The target is the copper chaperone CopZ from Mycoplasmatota: MKKAEYDVIGMHCVSCSMGINNILKKTKGVSEVNVELGSSKVFITYDENAVNDKLIVDQVARLGYKAVKSKEL

The starting binder is a nanobody: EVQLVESGGGLVQPGGSLRLSCAASGYTVSLLTMGWYRQAPGKGREFVAAIFVGGYLLYADSVKGRFTISRDNSKNTVYLQMNSLRAEDTAVYYCAAHDPERPEKEYWGQGTQVTVSS

Modelled complex:
Amino acid sequence: MKKAEYDVIGMHCVSCSMGINNILKKTKGVSEVNVELGSSKVFITYDENAVNDKLIVDQVARLGYKAVKSKEL
Amino acid sequence: EVQLVESGGGLVQPGGSLRLSCAASGYTVSLLTMGWYRQAPGKGREFVAAIFVGGYLLYADSVKGRFTISRDNSKNTVYLQMNSLRAEDTAVYYCAAHDPERPEKEYWGQGTQVTVSS
Repeated sequence: MKKAEYDVIGMHCVSCSMGINNILKKTKGVSEVNVELGSSKVFITYDENAVNDKLIVDQVARLGYKAVKSKEL
Repeated sequence: EVQLVESGGGLVQPGGSLRLSCAASGYTVSLLTMGWYRQAPGKGREFVAAIFVGGYLLYADSVKGRFTISRDNSKNTVYLQMNSLRAEDTAVYYCAAHDPERPEKEYWGQGTQVTVSS
């Protein structure tokens, strides 16, 4: 299991953060999601054999937002 | 500039139905995250439902299975179909819009009153 931090461009409302949390928690290989609305950041814990950056970016894009990895933790 | 106008509120008996409308102008609703929020007397504003740019739907647990959000692009309007209404659904309902490409822009309607009472 690894942890990563993403900046989520466009995430500035309560429904936005709830949608990001929901879609990422449903992604296979993602075990934990922590969304910080005030900083527009999401922190995920994932299985590095099942999840890559493209998968996370694609899931977030389905809601109309852009995820940019800021660091691996 | 985006303007949102809610309509469809009113007085209804428990178990009844209402359909709220949120008519938008100044932007295409399919390019916005559109949501419904409500505020009961003496309480904070709470999330009800949202439809995201890609069509993803989100509902608060308290309304899931009873409320349906939908979008009609030809009328540039978002709807909230409320079925099986309960007294606890009594609130002012607000439509809100957010453009994911313009994070500083958030728009709110004036609100429409929904009262569920016998």

The site on CopZ takes in Ile9, the loop residues Gly10, His12 and Cys13, a helix running from Val14 to Ile23, the helical residues Ala61 to Leu63, and the loop residues Gly64 and Tyr65. The nanobody meets it with its three binding loops (CDR1, CDR2 and CDR3) and framework residues Tyr37 and Phe47. Numbering is sequential along each chain, without an antibody scheme.

All structures and binding effects here are computed predictions, not measurements. Each variant is built on, and compared with, the best design so far, called the parent.

## Variant 1: positions 33, 55 and 101

Swapping Thr33 to Leu (CDR1), Gly55 to Asp (CDR2) and Glu101 to Arg (CDR3) brings a predicted loss of binding. Thr33 hydrogen-bonds to the target's Tyr65, whereas leucine, lacking a hydroxyl, rests against Ser15 and Cys16. Asp55 only grazes the target's Arg62, and Arg101 finds no lasting partner. New contacts from the binder's Gly54 and Tyr56 apparently fail to compensate.

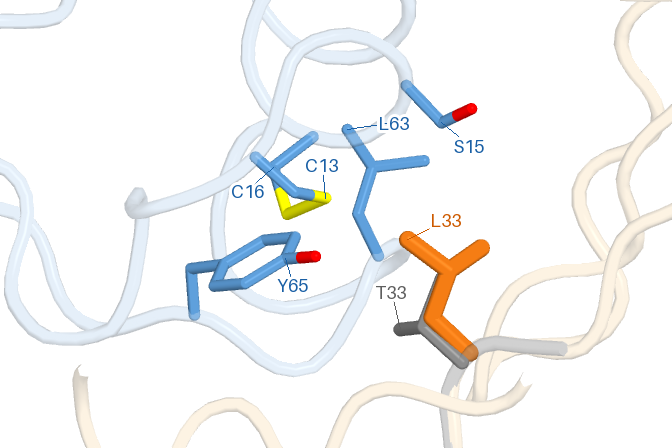
Thr33 to Leu near the target's Ser15, Cys16 and Tyr65, with the old side chain gray, the new one orange and target residues blue. Only one of the repeated predictions is pictured each time, with dashes for its possible hydrogen bonds; the text counts only contacts that most of the models share.

## Variant 2: positions 33, 101 and 103

Per the model, Thr33 to Val, with Glu101 to Gln and Pro103 to Ser in CDR3, moves binding neither up nor down. Valine gives up the bond to the target's Tyr65, while Gln101 hydrogen-bonds to the backbone of Gly64, and Ser103 to those of Gly10 and His12. The pose shifts and the binder's Phe47 and Phe52 lose some packing, so gains and losses may cancel.

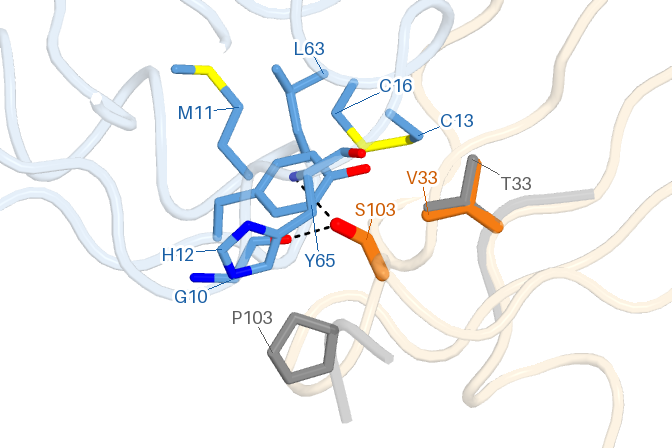
Pro103 to Ser and Thr33 to Val near the target's Gly10, His12 and Tyr65, with the old binder laid onto the new pose.

## Variant 3: positions 56 and 100

Think of Tyr56 to Trp (CDR2) with Pro100 to His (CDR3) as a predicted downgrade. Tryptophan keeps tyrosine's hydrogen bond to the target's Asn22 and its contact with Leu63, adding Ile23, Lys26 and Arg62. Histidine retains proline's packing against Gly64 and Tyr65 and bonds to the Gly64 backbone. These richer contacts do not explain the decline.

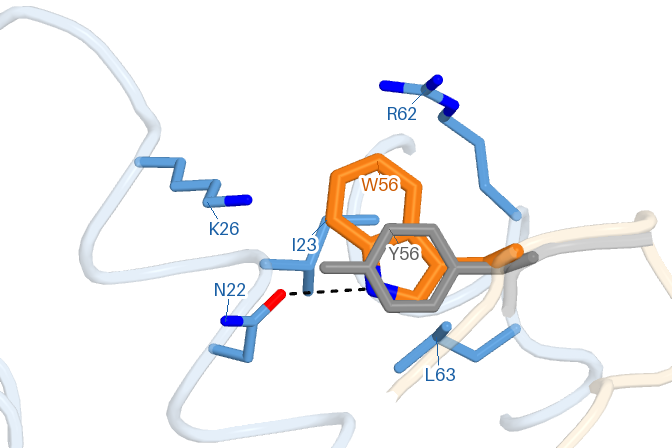
Tyr56 to Trp beside the target's Asn22, Ile23, Lys26, Arg62 and Leu63.

## Variant 4: positions 54, 56 and 58

Binding-wise, the CDR2 variant with Gly54 to Leu, Tyr56 to Leu and Leu58 to Tyr is predicted to be severely impaired. No reliable pose emerges, so the new contacts are unknown. In the parent, Leu58 lies against the target's Met18 and Asn22. A larger ring might crowd that helix, but three simultaneous swaps leave the cause open.

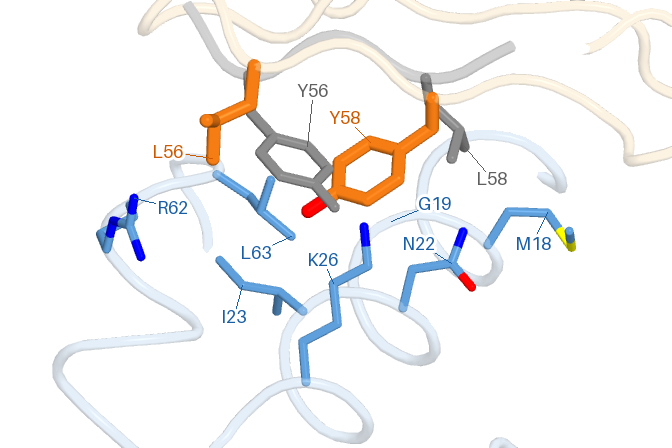
Leu58 to Tyr and Tyr56 to Leu near the target's Met18, Asn22 and Leu63.

## Variant 5: positions 56 and 100

What Tyr56 to Arg with Pro100 to Arg does to predicted binding is reduce it sharply. The binder can no longer be placed with confidence. Both original rings cover uncharged surface, at the target's Leu63 and at Gly64 and Tyr65. Arginine may be costly to bury there, especially with the target's positive Lys26 and Arg62 nearby.

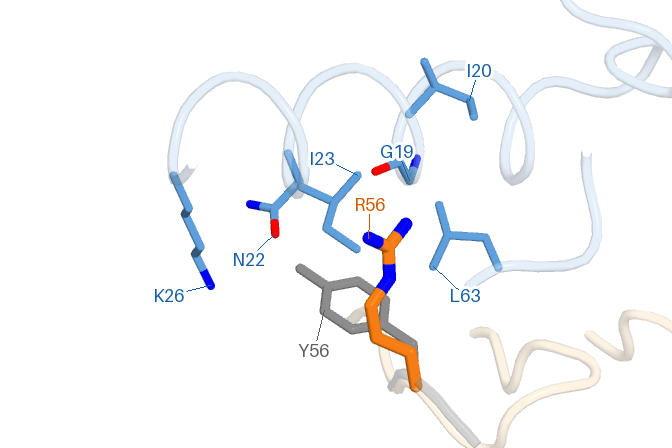
Tyr56 to Arg near the target's Asn22, Lys26 and Leu63, with the variant laid onto the earlier design's pose.

## Variant 6: positions 52 and 54

The CDR2 variant with Phe52 to Tyr and Gly54 to Leu shows essentially unchanged predicted binding. Tyr52 keeps most of phenylalanine's packing and adds hydrogen bonds to the backbone of the target's Ser15 and Gly19. Leu54 leans on Arg62, which glycine only brushed. Possibly offsetting this, the binder's His98 loses its bond to the target's Gly10, and Pro100 loses contact with Gly64.

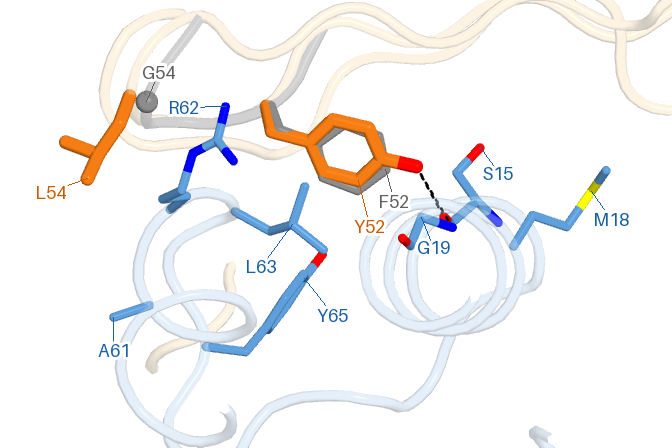
Phe52 to Tyr and Gly54 to Leu near the target's Ser15, Gly19 and Arg62.

## Variant 7: positions 33, 56 and 100

The computed outcome of Thr33 to Lys, Tyr56 to Trp and Pro100 to His is no real change. Lys33 trades the bond to the target's Tyr65 for one to Ser15, and lies along Cys13, Ser15 and Cys16. Only this lysine separates the design from variant 3, so it appears to offset the other two swaps, perhaps through its longer reach. The parent is still the starting design.

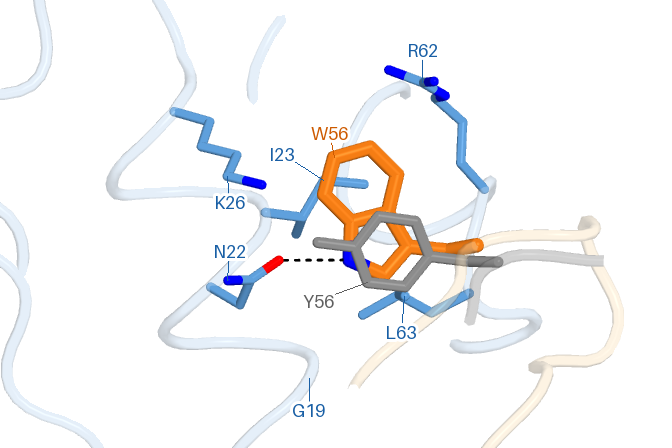
Tyr56 to Trp with the target's Asn22, Ile23, Lys26, Arg62 and Leu63.

## Variant 8: positions 52 and 100

After Phe52 to Trp and Pro100 to Ala, modelled binding moves downward. The pose is too uncertain to interpret. The parent's Phe52 sits among the target's Ser15, Cys16, Gly19, Leu63 and Tyr65, where a double ring may not fit. Alanine also offers less surface than proline to Gly64 and Tyr65.

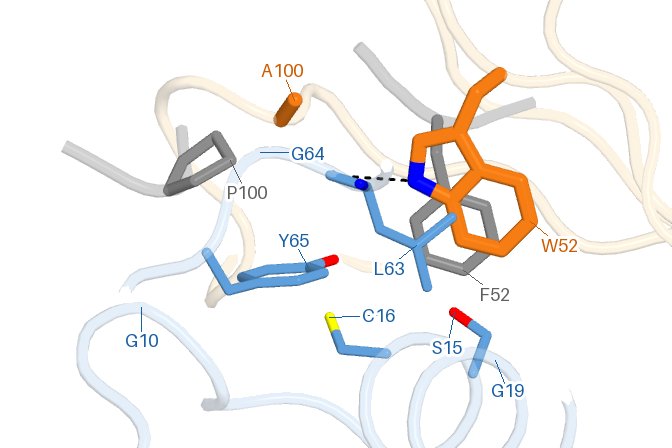
Phe52 to Trp and Pro100 to Ala near the target's Ser15, Gly19, Gly64 and Tyr65.

## Variant 9: positions 54 and 103

Think of Gly54 to Phe with Pro103 to Arg as a predicted upgrade. Phe54 covers the target's Arg62 and Gly64, where glycine had no side chain to offer. Arg103 extends proline's contact with His12 to Ile9 and Gly10. The binder's His98 also gains a hydrogen bond to the target's Tyr65. Wider coverage at both ends of the site plausibly helps, and this variant becomes the parent.

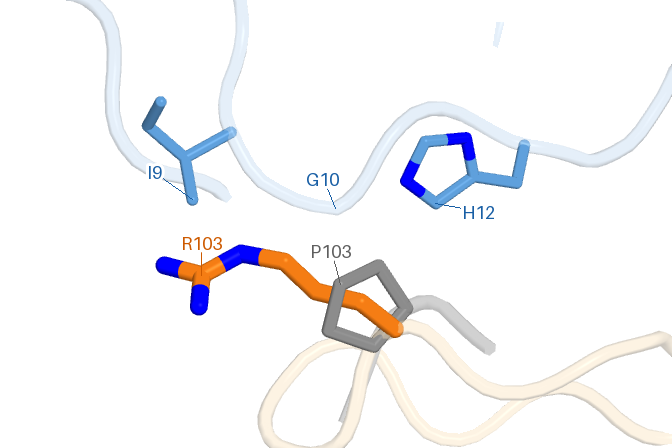
Pro103 to Arg beside the target's Ile9, Gly10 and His12.

## Variant 10: positions 52 and 58

With Phe52 to Met and Leu58 to Met, binding is predicted to be heavily impaired. No dependable pose remains. Both parent residues press on the helix bearing the target's Ser15, Met18 and Gly19. Methionine is also hydrophobic, but its flexible chain may not reproduce the shape of a flat ring or a branched leucine.

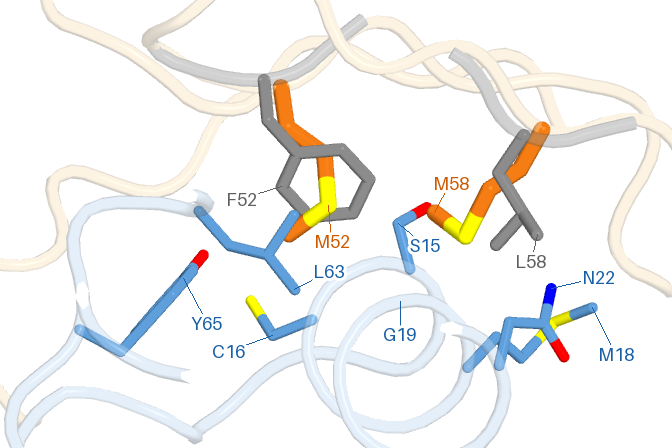
Phe52 to Met and Leu58 to Met near the target's Ser15, Met18 and Gly19.

## Variant 11: positions 52 and 56

What Phe52 to Arg with Tyr56 to Leu does, in the model, is weaken binding greatly. The resulting pose is unreliable. Arginine would bring a charge to the uncharged patch around the target's Gly19 and Leu63, a plausible penalty. Leu56 cannot bond to Asn22 as tyrosine does, though its share of the loss is unknown.

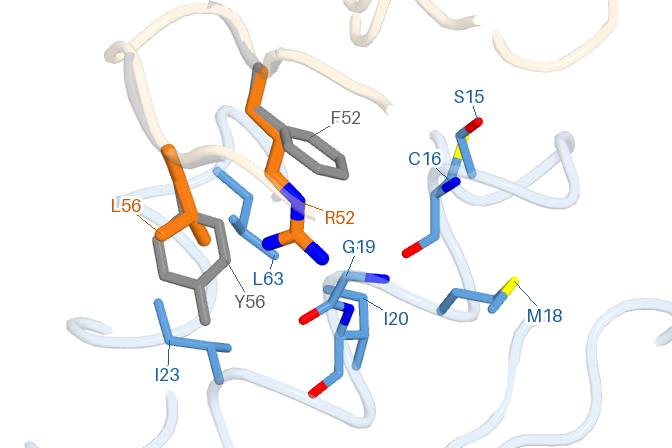
Phe52 to Arg and Tyr56 to Leu near the target's Gly19, Ile23 and Leu63, with the variant laid onto the earlier design's pose.

## Variant 12: positions 52 and 106

The variant with Phe52 to Val and Glu106 to Tyr (CDR3) shows much lower predicted binding. Its placement is uncertain too. Valine is probably too short to span the gap between the target's Ser15 and Leu63 as the ring does. Replacing Glu106, which rests against the target's Cys13, could also contribute.

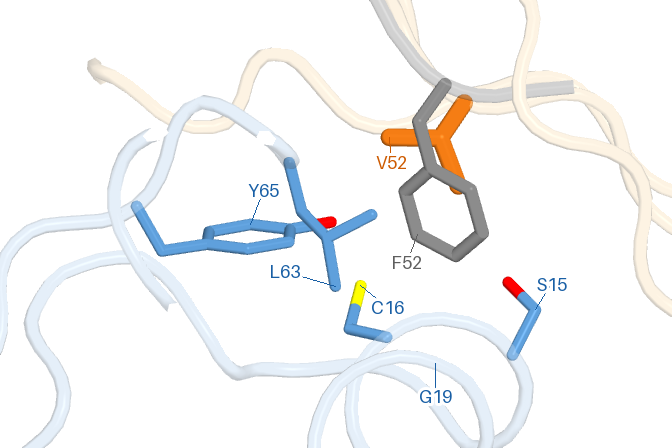
Phe52 to Val among the target's Ser15, Gly19, Leu63 and Tyr65.

## Variant 13: positions 33, 54 and 103

The predicted outcome of Thr33 to Leu, Phe54 to Ser and Arg103 to Pro is a large loss. Leu33 again forfeits the bond to the target's Tyr65. Ser54 bonds to the Arg62 backbone but gives up the ring's packing, and Pro103 touches only His12. The binder's Phe47 and Phe52 also lose contact with the target's Ser15, suggesting a looser fit throughout.

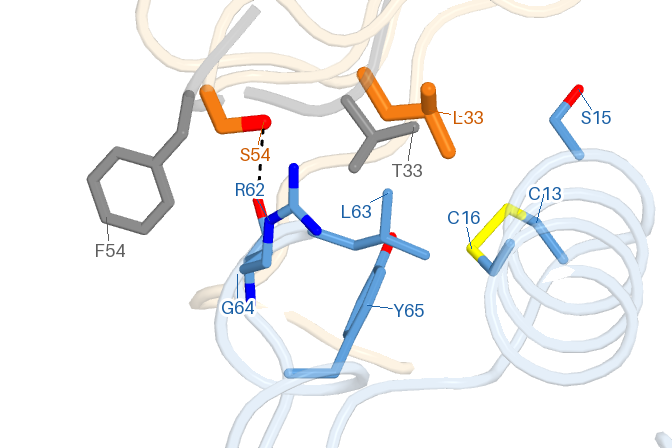
Thr33 to Leu and Phe54 to Ser near the target's Ser15, Arg62 and Tyr65.

## Variant 14: positions 53, 56 and 103

Per the model, Val53 to Ile (CDR2), Tyr56 to Ile and Arg103 to Gly move binding upward. Val53 only skims the target's Leu63, whereas the longer Ile53 settles against Gly64. Ile56 drops the Asn22 bond and Ile23 contact, lying against Arg62 and Leu63. Gly103 hydrogen-bonds to His12 through its backbone. A closer hydrophobic fit may be responsible, and evidently neither Tyr56 nor Arg103 is essential. This is the new parent.

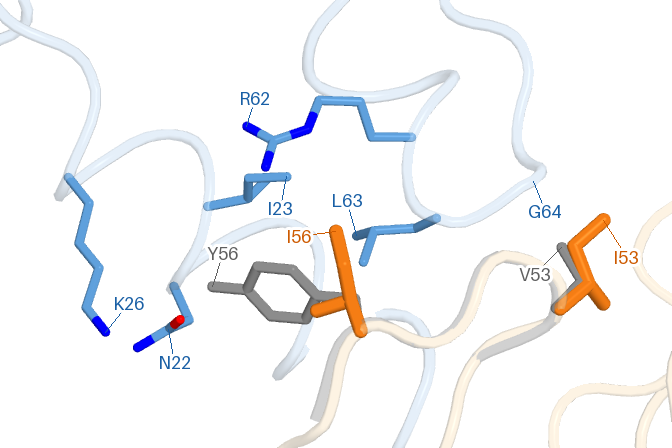
Tyr56 to Ile and Val53 to Ile near the target's Arg62, Leu63 and Gly64.

## Variant 15: positions 52 and 98

Think of Phe52 to Tyr with His98 to Met (CDR3) as a step up in predicted binding. Tyr52 preserves the ring's packing and again bonds to the backbone of the target's Ser15 and Gly19. Met98 gives up histidine's bonds to Gly10 and Tyr65 and nestles against His12, Cys13 and Cys16, which may suit its soft, nonpolar chain. Tyr52 was also in the neutral variant 6, so it cannot take sole credit. Both swaps pass into the parent.

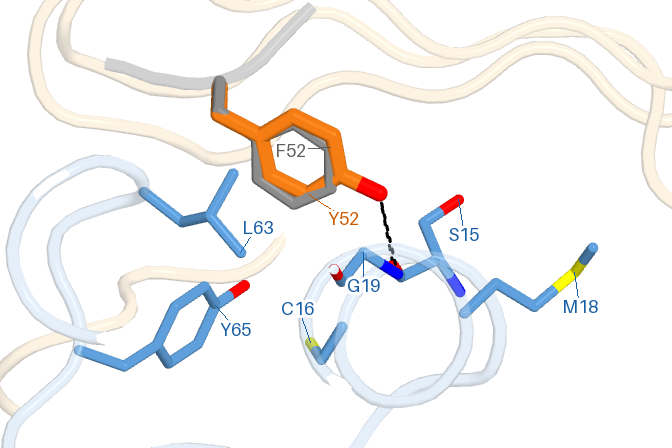
Phe52 to Tyr among the target's Ser15, Gly19, Leu63 and Tyr65.

## Variant 16: positions 53 and 56

Binding-wise, the variant with Ile53 to Pro and Ile56 to Phe is impaired in the model. Pro53 loses the target's Gly64 and just brushes Leu63, while Phe56 keeps Leu63 but loses Arg62. The binder's Tyr52 also parts from the target's Tyr65, perhaps because proline constrains the adjoining backbone.

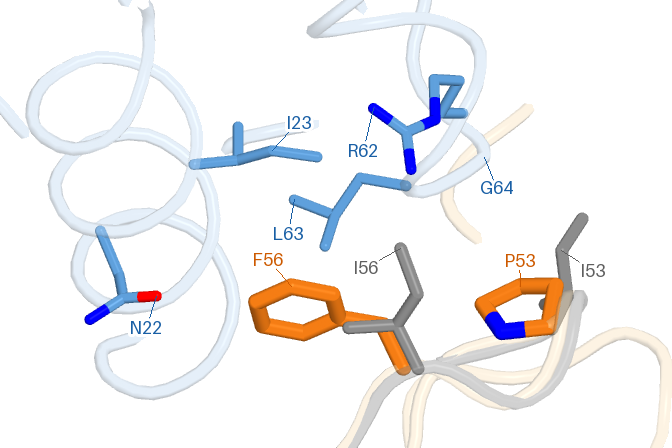
Ile56 to Phe and Ile53 to Pro near the target's Arg62, Leu63 and Gly64.

## Variant 17: positions 52 and 53

What Tyr52 to His with Ile53 to Lys does to computed binding is cut it steeply. No trustworthy pose is found. The smaller, more polar histidine may miss tyrosine's backbone partners on the target, and lysine would place a positive charge by Gly64, near Arg62. Neither swap is retained.

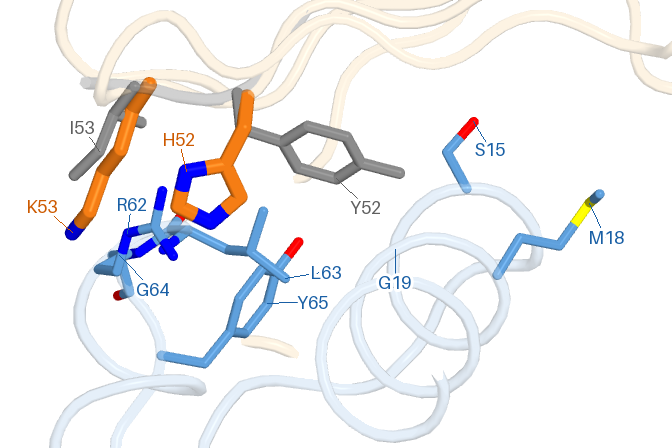
Tyr52 to His and Ile53 to Lys near the target's Ser15, Gly19 and Gly64, with the variant laid onto the earlier design's pose.

## The resulting design

The best design overall is variant 15: EVQLVESGGGLVQPGGSLRLSCAASGYTVSLLTMGWYRQAPGKGREFVAAIYIFGILLYADSVKGRFTISRDNSKNTVYLQMNSLRAEDTAVYYCAAMDPERGEKEYWGQGTQVTVSS

It carries Phe52 to Tyr, Val53 to Ile, Gly54 to Phe, Tyr56 to Ile, His98 to Met and Pro103 to Gly. It is predicted to bind far better than the start, with a confidently modelled interface.

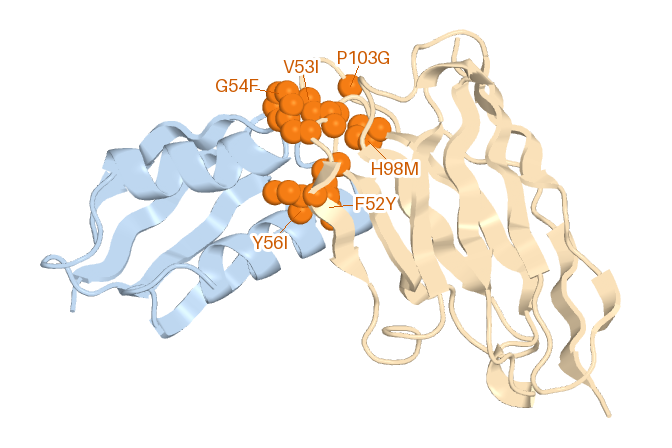
The final complex, with the target pale blue, the binder pale orange and side chains that differ from the start as orange spheres.

## What CopZ wants from a binder

The predictions favor phenylalanine or tyrosine at binder position 52, between the target's Ser15 and Leu63, with tyrosine also bonding to the helix backbone. They favor hydrophobic Ile53, Phe54 and Ile56 over the target's Arg62 to Gly64, and Met98 against His12, Cys13 and Cys16. On the binder, Tyr37, Phe47 and Leu58 hold the target's Val14 to Asn22 stretch, Thr33 and Pro100 meet its Tyr65, and Glu106 touches its Cys13. Position 103 tolerates very different residues.

The predictions argue against other side chains at 52, positive charges at 52, 53, 56 or 100, leucine at 33, and replacing Leu58. Those swaps always came with others, so each warning is an inference. Throughout, a well-matched shape appears to matter more than simply adding contacts.